# Side-chain swaps in a minibinder for a DUF1330 protein

The target is a DUF1330 domain-containing protein from Alteromonadales. Its binding site combines a helical surface with neighboring strands and loops.

Target sequence: MKCYVITNYSVDQNKLDEYLEYTKKATEITTKFGGRLLVASQENQVVEGHPENIIAVIEFDSKEQAQMWYTSEEYTAIKDLRTKVTIAGWLIFSDEFKL

Starting 94-residue minibinder: MELRRYFFMVVVEVPPEEAEEVAERFRAAVERVVERLGVKEYRLNIVLPGDALLVAGYIEAASEEGFEELKRELERIAEEARREYRRARRRRRR

Predicted structure:
């Protein structure tokens, strides 16, 4: 059962160098752990609510694989590059819906 | 007039064999806009894991108008790459 890592956040414009370093490293690590980056966008149409401007969606083959990625030494070593530059946001794991 | 940083990020699917060529199209477009606008500070990262190409960066520009030109160029290249990918997938049936 696939698992989706869904994140919505905004970043401090004065810290874009750190954020760019994060995106480069994180994309490489995500792929190593079998994640597929389905969405990465800073410009989204808001239909309802008040989301932050950045949306990213990563697909993993299982929740266990997503957990291995998130708790890996590789990702843990770079997580600060995102969290320290984030003004607001969240990250969740959500399982594939199947009926 | 105050300079601002304008962030951009695009993801497209590309066949691995075409990834360097598509990446160069994005790089060349950013460089053309940067040169034409006289941008002094910019960053560009292009990452090529698997079938995904991530293009992310920023420019320092005096106006949103210059950034809109960059966005149009990136969107144009992304649309072209997506069409090419869809065509390539259809042909692989044989």
């Amino acid at each position: 059962m696939k698992c989706y890592v869904i994140t919505n956040y905004s970043v401090d414009q004065n810290k874009l160098d750190e954020y760019l370093e994060y995106t480069k490293k994180a994309t490489e690590i995500t792929t190593k752990f079998g994640g597929r980056l389905l969405v990465a966008s800073q410009e989204n149409q808001v239909v309802e609510g008040h989301p932050e401007n950045i949306i990213a969606v990563i697909e993993f083959d299982s929740k266990e694989q997503a957990q291995m990625w998130y708790t890996s030494e590789e990702y843990t070593a770079i997580k600060d590059l995102r969290t320290k530059v984030t003004i607001a946001g969240w990250l969740i794991f959500s399982d594939e819906f199947k009926l | 007039m105050e300079l601002r940083r304008y962030f951009f990020m695009v993801v497209v699917e590309v066949p691995p064999e075409e990834a360097e060529e598509v990446a160069e199209r994005f790089r060349a477009a950013v460089e053309r806009v940067v040169e034409r606008l006289g941008v002094k500070e910019y960053r560009l990262n292009i990452v090529l894991p698997g079938d995904a190409l991530l293009v992310a960066g920023y420019i320092e520009a005096a106006s949103e108008e210059g950034f809109e030109e960059l966005k149009r160029e990136l969107e144009r290249i992304a649309e072209e790459a997506r069409r090419e990918y869809r065509r390539a997938r259809r042909r692989r049936r044989r």

All structures and binding effects here are computed, and only experiments could confirm them. Every swap is in the binder, and each mutant is built on and compared with the current lead, initially the starting design.

## M9Y

Problem: What does M9Y do in strand 1?

Solution: Predicted affinity decreases sharply. M9 rests against target A40 and S41, with a backbone hydrogen bond to Q42. The mutant cannot be placed reliably, perhaps because a rigid ring fits poorly here.

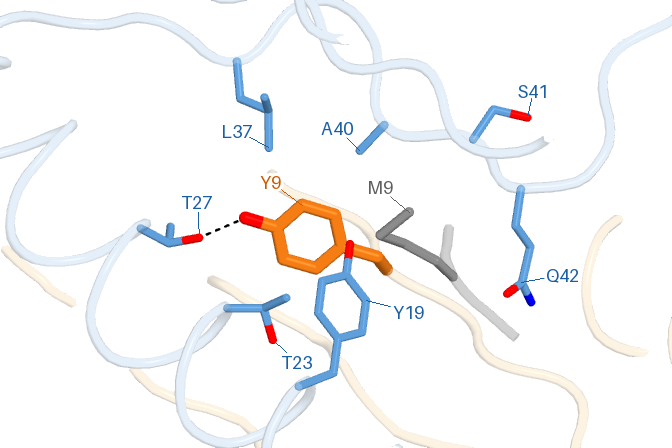
M9Y near target A40, S41 and Q42, with the old side chain gray, the new one orange and target residues blue. In every panel, a dashed line is a polar contact in that particular model; the text counts only contacts that most of the models share.

## F8K

Problem: What about F8K, next door?

Solution: There is a large decrease in predicted affinity. F8 only grazes target Q42, yet the mutant has no dependable binding mode. Phenylalanine may support the binder's own fold.

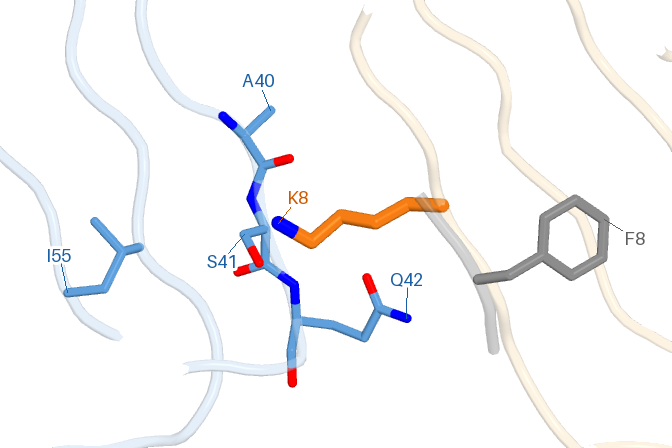
F8K, overlaid on the earlier pose, near target S41 and Q42.

## L54F

Problem: How does L54F fare in strand 3?

Solution: Predicted affinity increases, making this the current lead. Leucine contacts target T23, while phenylalanine also reaches T27 and L37. The broader ring plausibly bridges the target's helix and strand.

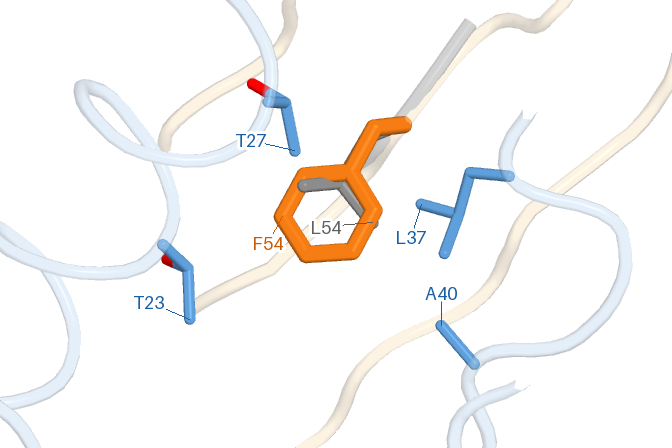
L54F with target T23, T27 and L37.

## V47L

Problem: What follows from V47L in strand 2?

Solution: Predicted affinity holds about level, so the lead stays. Leucine keeps target K24 and adds T27. However, binder F7 loses target L20 and binder P49 loses target T31, possibly offsetting the gain.

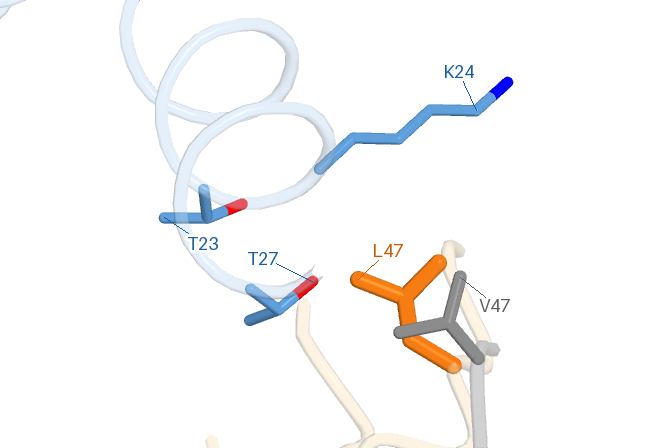
V47L with target K24 and T27.

## F7L and I46V

Problem: What happens when F7L and I46V shrink side chains in strands 1 and 2?

Solution: Predicted affinity increases, and the pair joins the lead. L7 gives up target L16 and L20, keeps Y19 and Q42, and gains a backbone hydrogen bond to Q42. Binder position 46 makes no lasting contact either way. Neither swap can be credited alone.

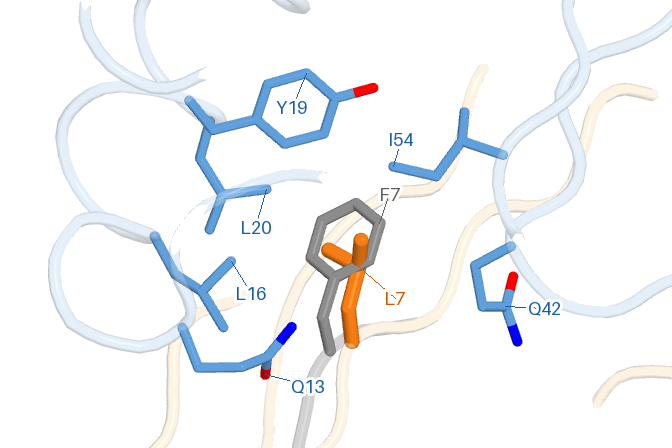
F7L with target L16, Y19, L20 and Q42.

## F8M and V11F

Problem: How does strand 1 take F8M with V11F?

Solution: Predicted affinity decreases steeply. Binder position 8 still brushes target Q42 and position 11 still meets target L37, but binder M9 loses target A40. Either swap might unsettle the strand.

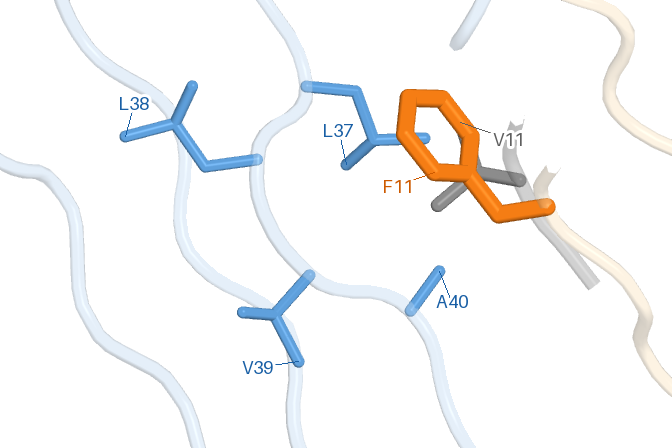
V11F with target L37 and A40.

## R43S and P49H

Problem: What comes of R43S in strand 2 with P49H in the following loop?

Solution: A large decrease in affinity is predicted. R43 forms a salt bridge with target D17 and leans on L20. P49 covers target T27 and T31, with a backbone hydrogen bond to T31. The mutant's placement is uncertain, and either swap could be responsible.

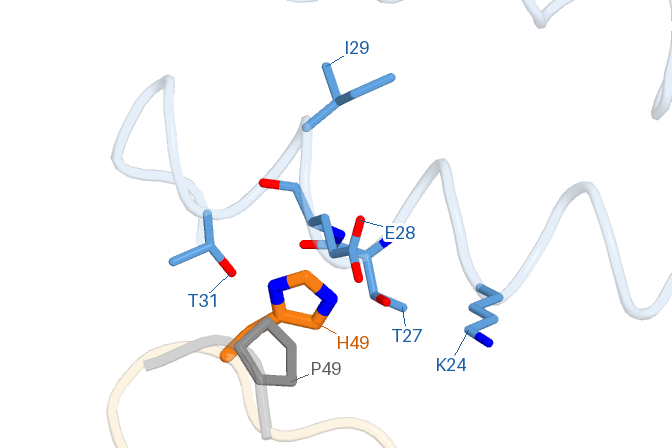
P49H, overlaid on the earlier pose, near target T27 and T31.

## V47L with F7L and I46V present

Problem: What does V47L do in this background?

Solution: Predicted affinity increases, and the swap is kept. Leucine again adds target T27 to K24, while binder F54 lets go of T27. The earlier losses are not repeated, suggesting that a swap's value depends on its neighbors.

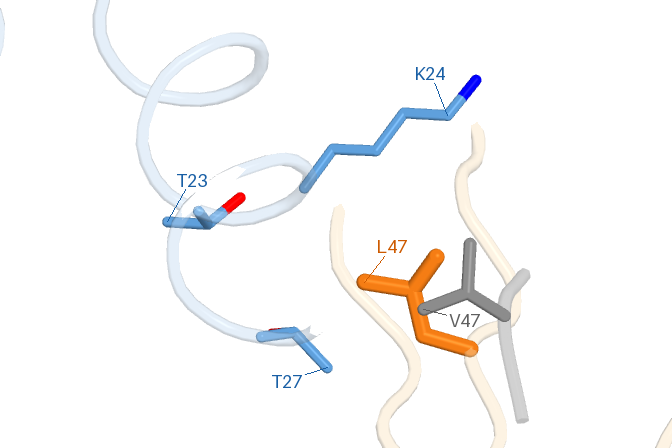
V47L with target T23, K24 and T27.

## E2K

Problem: Does E2K, a charge reversal near the N-terminus, matter?

Solution: Predicted affinity is essentially unchanged, and the lead stands. Neither side chain steadily engages the target.

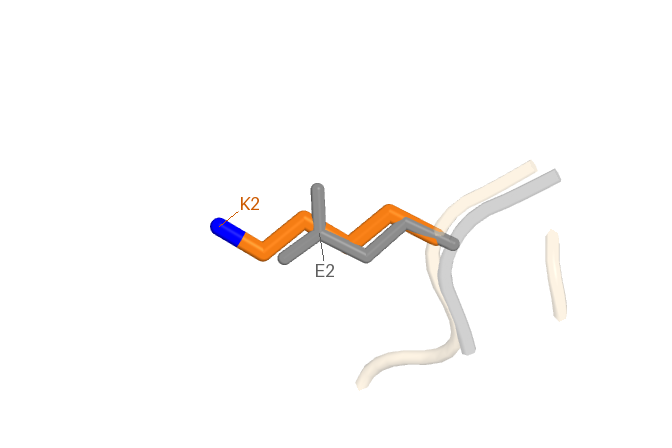
E2K, with no target residue near enough to draw.

## E41K, G50P and A56V

Problem: What do E41K in strand 2, G50P in a loop and A56V in strand 3 do together?

Solution: Predicted affinity increases, giving a new lead. K41 now skims target D17. Glancing contacts become nonpolar packing, with P50 on target T31 and V56 on target L20 and T23.

Binder N45 gains a hydrogen bond to the backbone of target L20, binder L47 reaches target T23, and binder P49 reaches target L37. Binder R5 loses a salt bridge to target D17. A closer fit may explain the gain, but no swap is isolated.

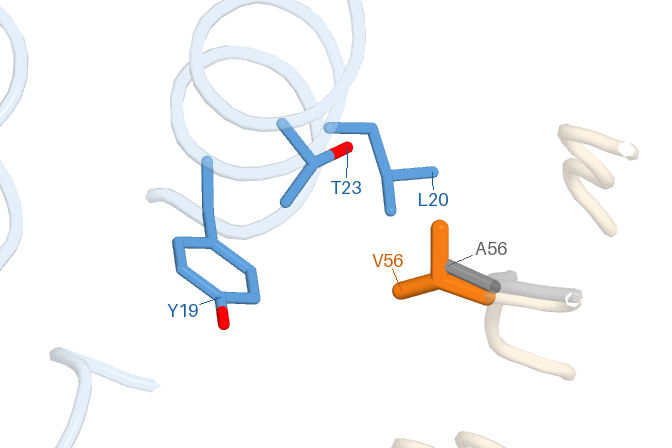
A56V with target L20 and T23.

## F8L

Problem: Can strand 1 accommodate F8L?

Solution: Predicted affinity decreases. The faint touch on target Q42 disappears, binder F54 loses target T23, and binder E68 approaches the like-charged target E43. As with F8K, the ring may be needed to hold the binder's shape.

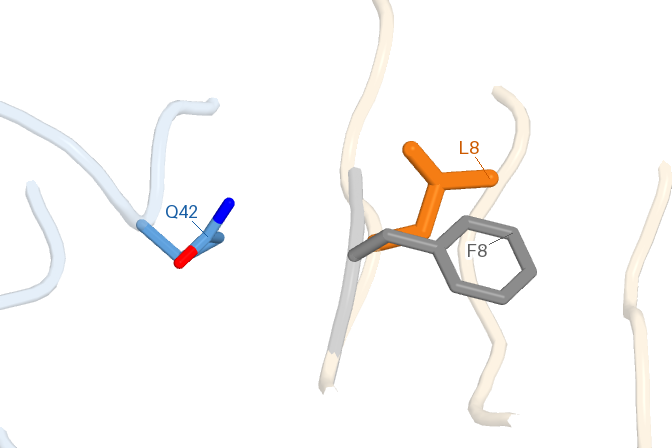
F8L near target Q42.

## N45K, G57D and K71R

Problem: What results from N45K in strand 2, G57D in strand 3 and K71R in helix 2?

Solution: Predicted affinity decreases greatly. In the lead, N45 hydrogen-bonds to the backbone of target L20, G57 grazes that residue, and K71 pairs with target E43. The mutant yields no trustworthy pose. Aspartate could disrupt the binder's sheet, but the cause is unresolved.

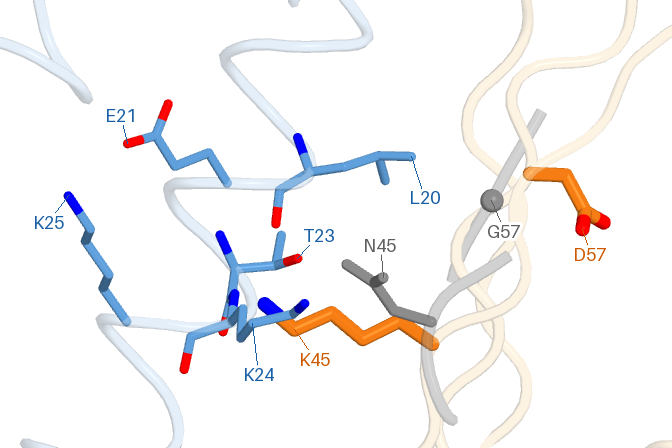
N45K and G57D, overlaid on the earlier pose, near target L20 and K24.

## F54M

Problem: How does the flexible side chain of F54M compare?

Solution: The model predicts decreased affinity. F54 lies against target T23, L37 and A40, whereas methionine only skims the last two. Binder M9 also loses target Q42, and binder V56 loses target T23. A slender chain apparently fills this space less well.

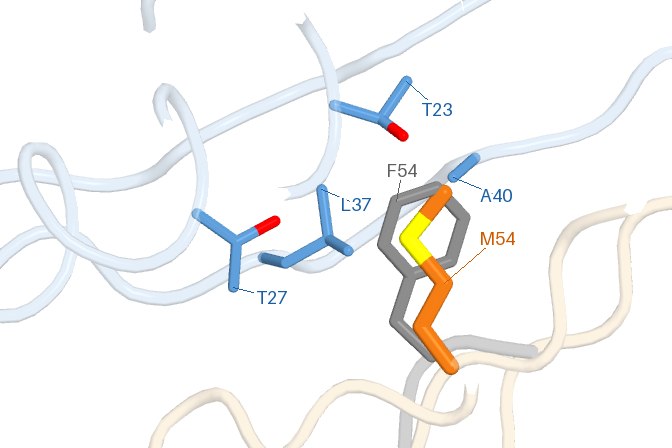
F54M with target T23, L37 and A40.

## F54D

Problem: And the acidic F54D?

Solution: Predicted affinity decreases. Aspartate just brushes target T27 and L37. Binder V11 gains target V39, but N45 loses its hydrogen bond, L47 loses target T23 and P49 loses target L37. A short, charged group seems ill suited to this largely nonpolar patch.

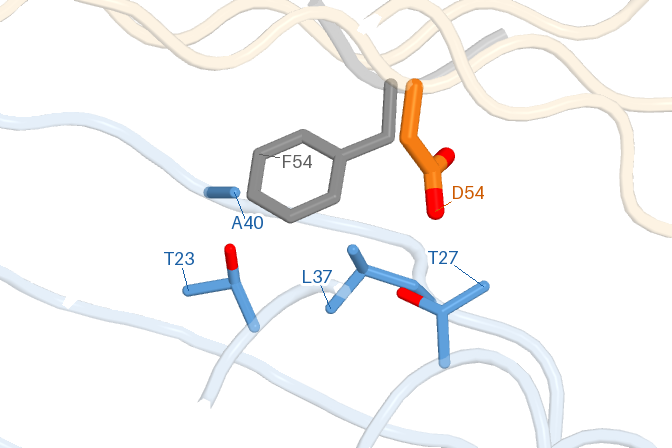
F54D with target T23, T27 and L37.

## R43K

Problem: What does R43K, which keeps the positive charge, change?

Solution: Predicted affinity barely moves, so arginine stays. Lysine retains target L20 but drops the salt bridge to D17, which therefore appears dispensable here.

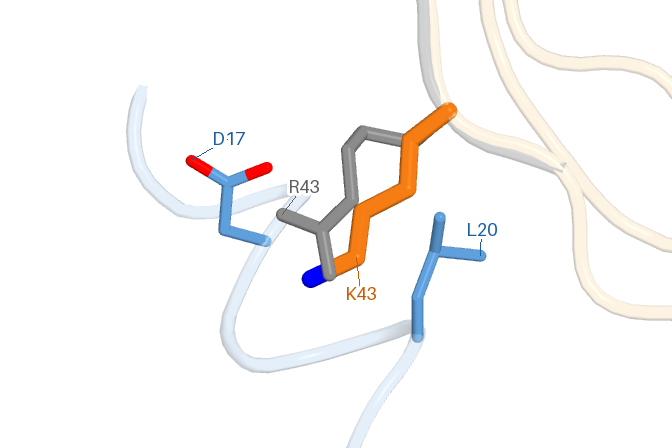
R43K with target D17 and L20.

## E17G

Problem: What is the effect of E17G in the binder's helix 1?

Solution: Predicted affinity stays about the same, as does the lead. Neither residue has a persistent target contact.

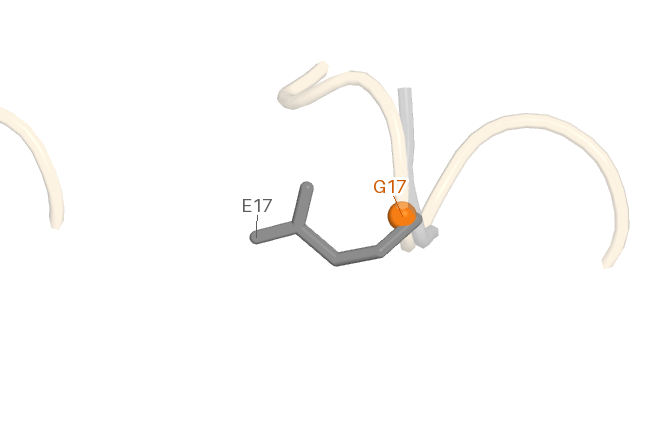
E17G, with no target residue in drawing range.

## P50H

Problem: How does the loop respond to P50H?

Solution: No clear change in affinity is predicted, and proline remains. Histidine keeps target T31, hydrogen-bonds to its backbone, and adds G34 and R36. The contacts do not explain why this brings no gain.

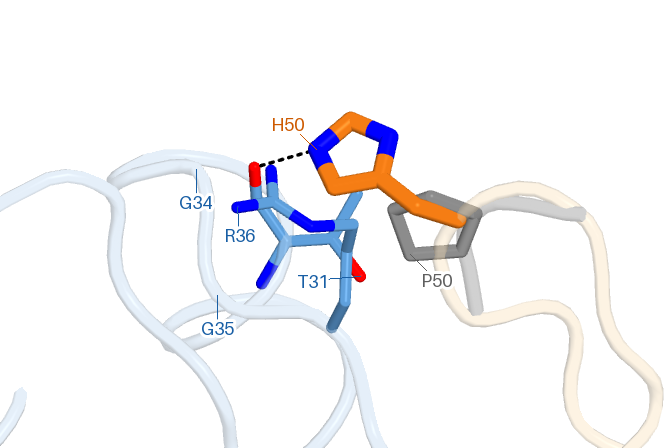
P50H with target T31, G34 and R36.

## M9F

Problem: What does M9F do in strand 1?

Solution: Predicted affinity decreases. Phenylalanine keeps target A40, S41, Q42 and I54 but loses Y19. Binder R5 regains its salt bridge to target D17, yet N45 loses its hydrogen bond, P49 loses target L37 and F54 loses target A40. Together with M9Y, this suggests that flexible methionine fits better than a ring.

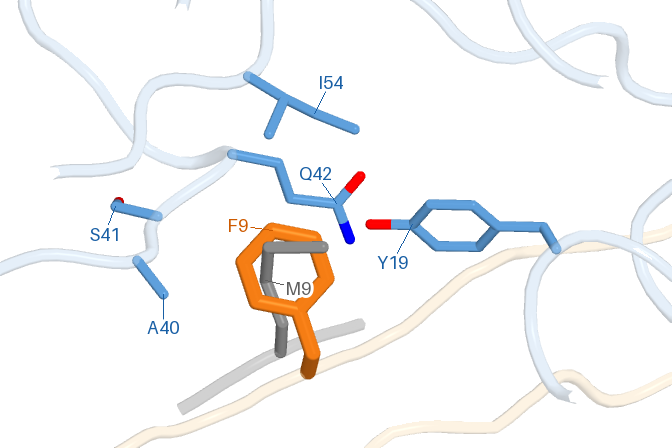
M9F with target Y19, A40, Q42 and I54.

## The overall best design

The best design carries F7L, E41K, I46V, V47L, G50P, L54F and A56V. Its interface is confidently modelled, and its predicted affinity is far above the starting design's.

Final sequence: MELRRYLFMVVVEVPPEEAEEVAERFRAAVERVVERLGVKKYRLNVLLPPDALFVVGYIEAASEEGFEELKRELERIAEEARREYRRARRRRRR

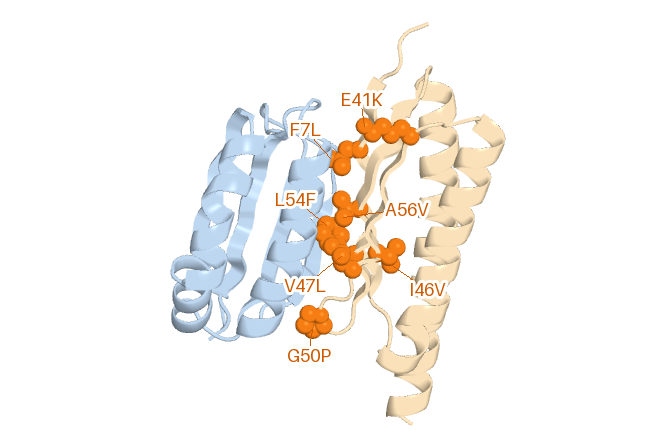
The final complex, with the target pale blue, the binder pale orange and changed side chains as orange spheres.

## What this target wants

The predictions favor a largely nonpolar sheet spanning the target's helix and strands. The clearest preferences are aromatic binder F54 against target T23, L37 and A40, and flexible binder M9 against target Y19, A40, S41, Q42 and I54. Binder L7, V11, L47, P49, P50 and V56 extend this packing, though most lack individual tests, and L47's benefit depends on background.

Polar contacts complete the modelled interface: binder Y58 and R43 with target D17, binder N45 with the backbone of target L20, and binder K71 with target E43. Binder position 43 tolerates lysine, and position 50 tolerates histidine.

The predictions argue against rings at binder position 9, smaller or charged side chains at 54, and replacing F8, despite its slight contact with the target.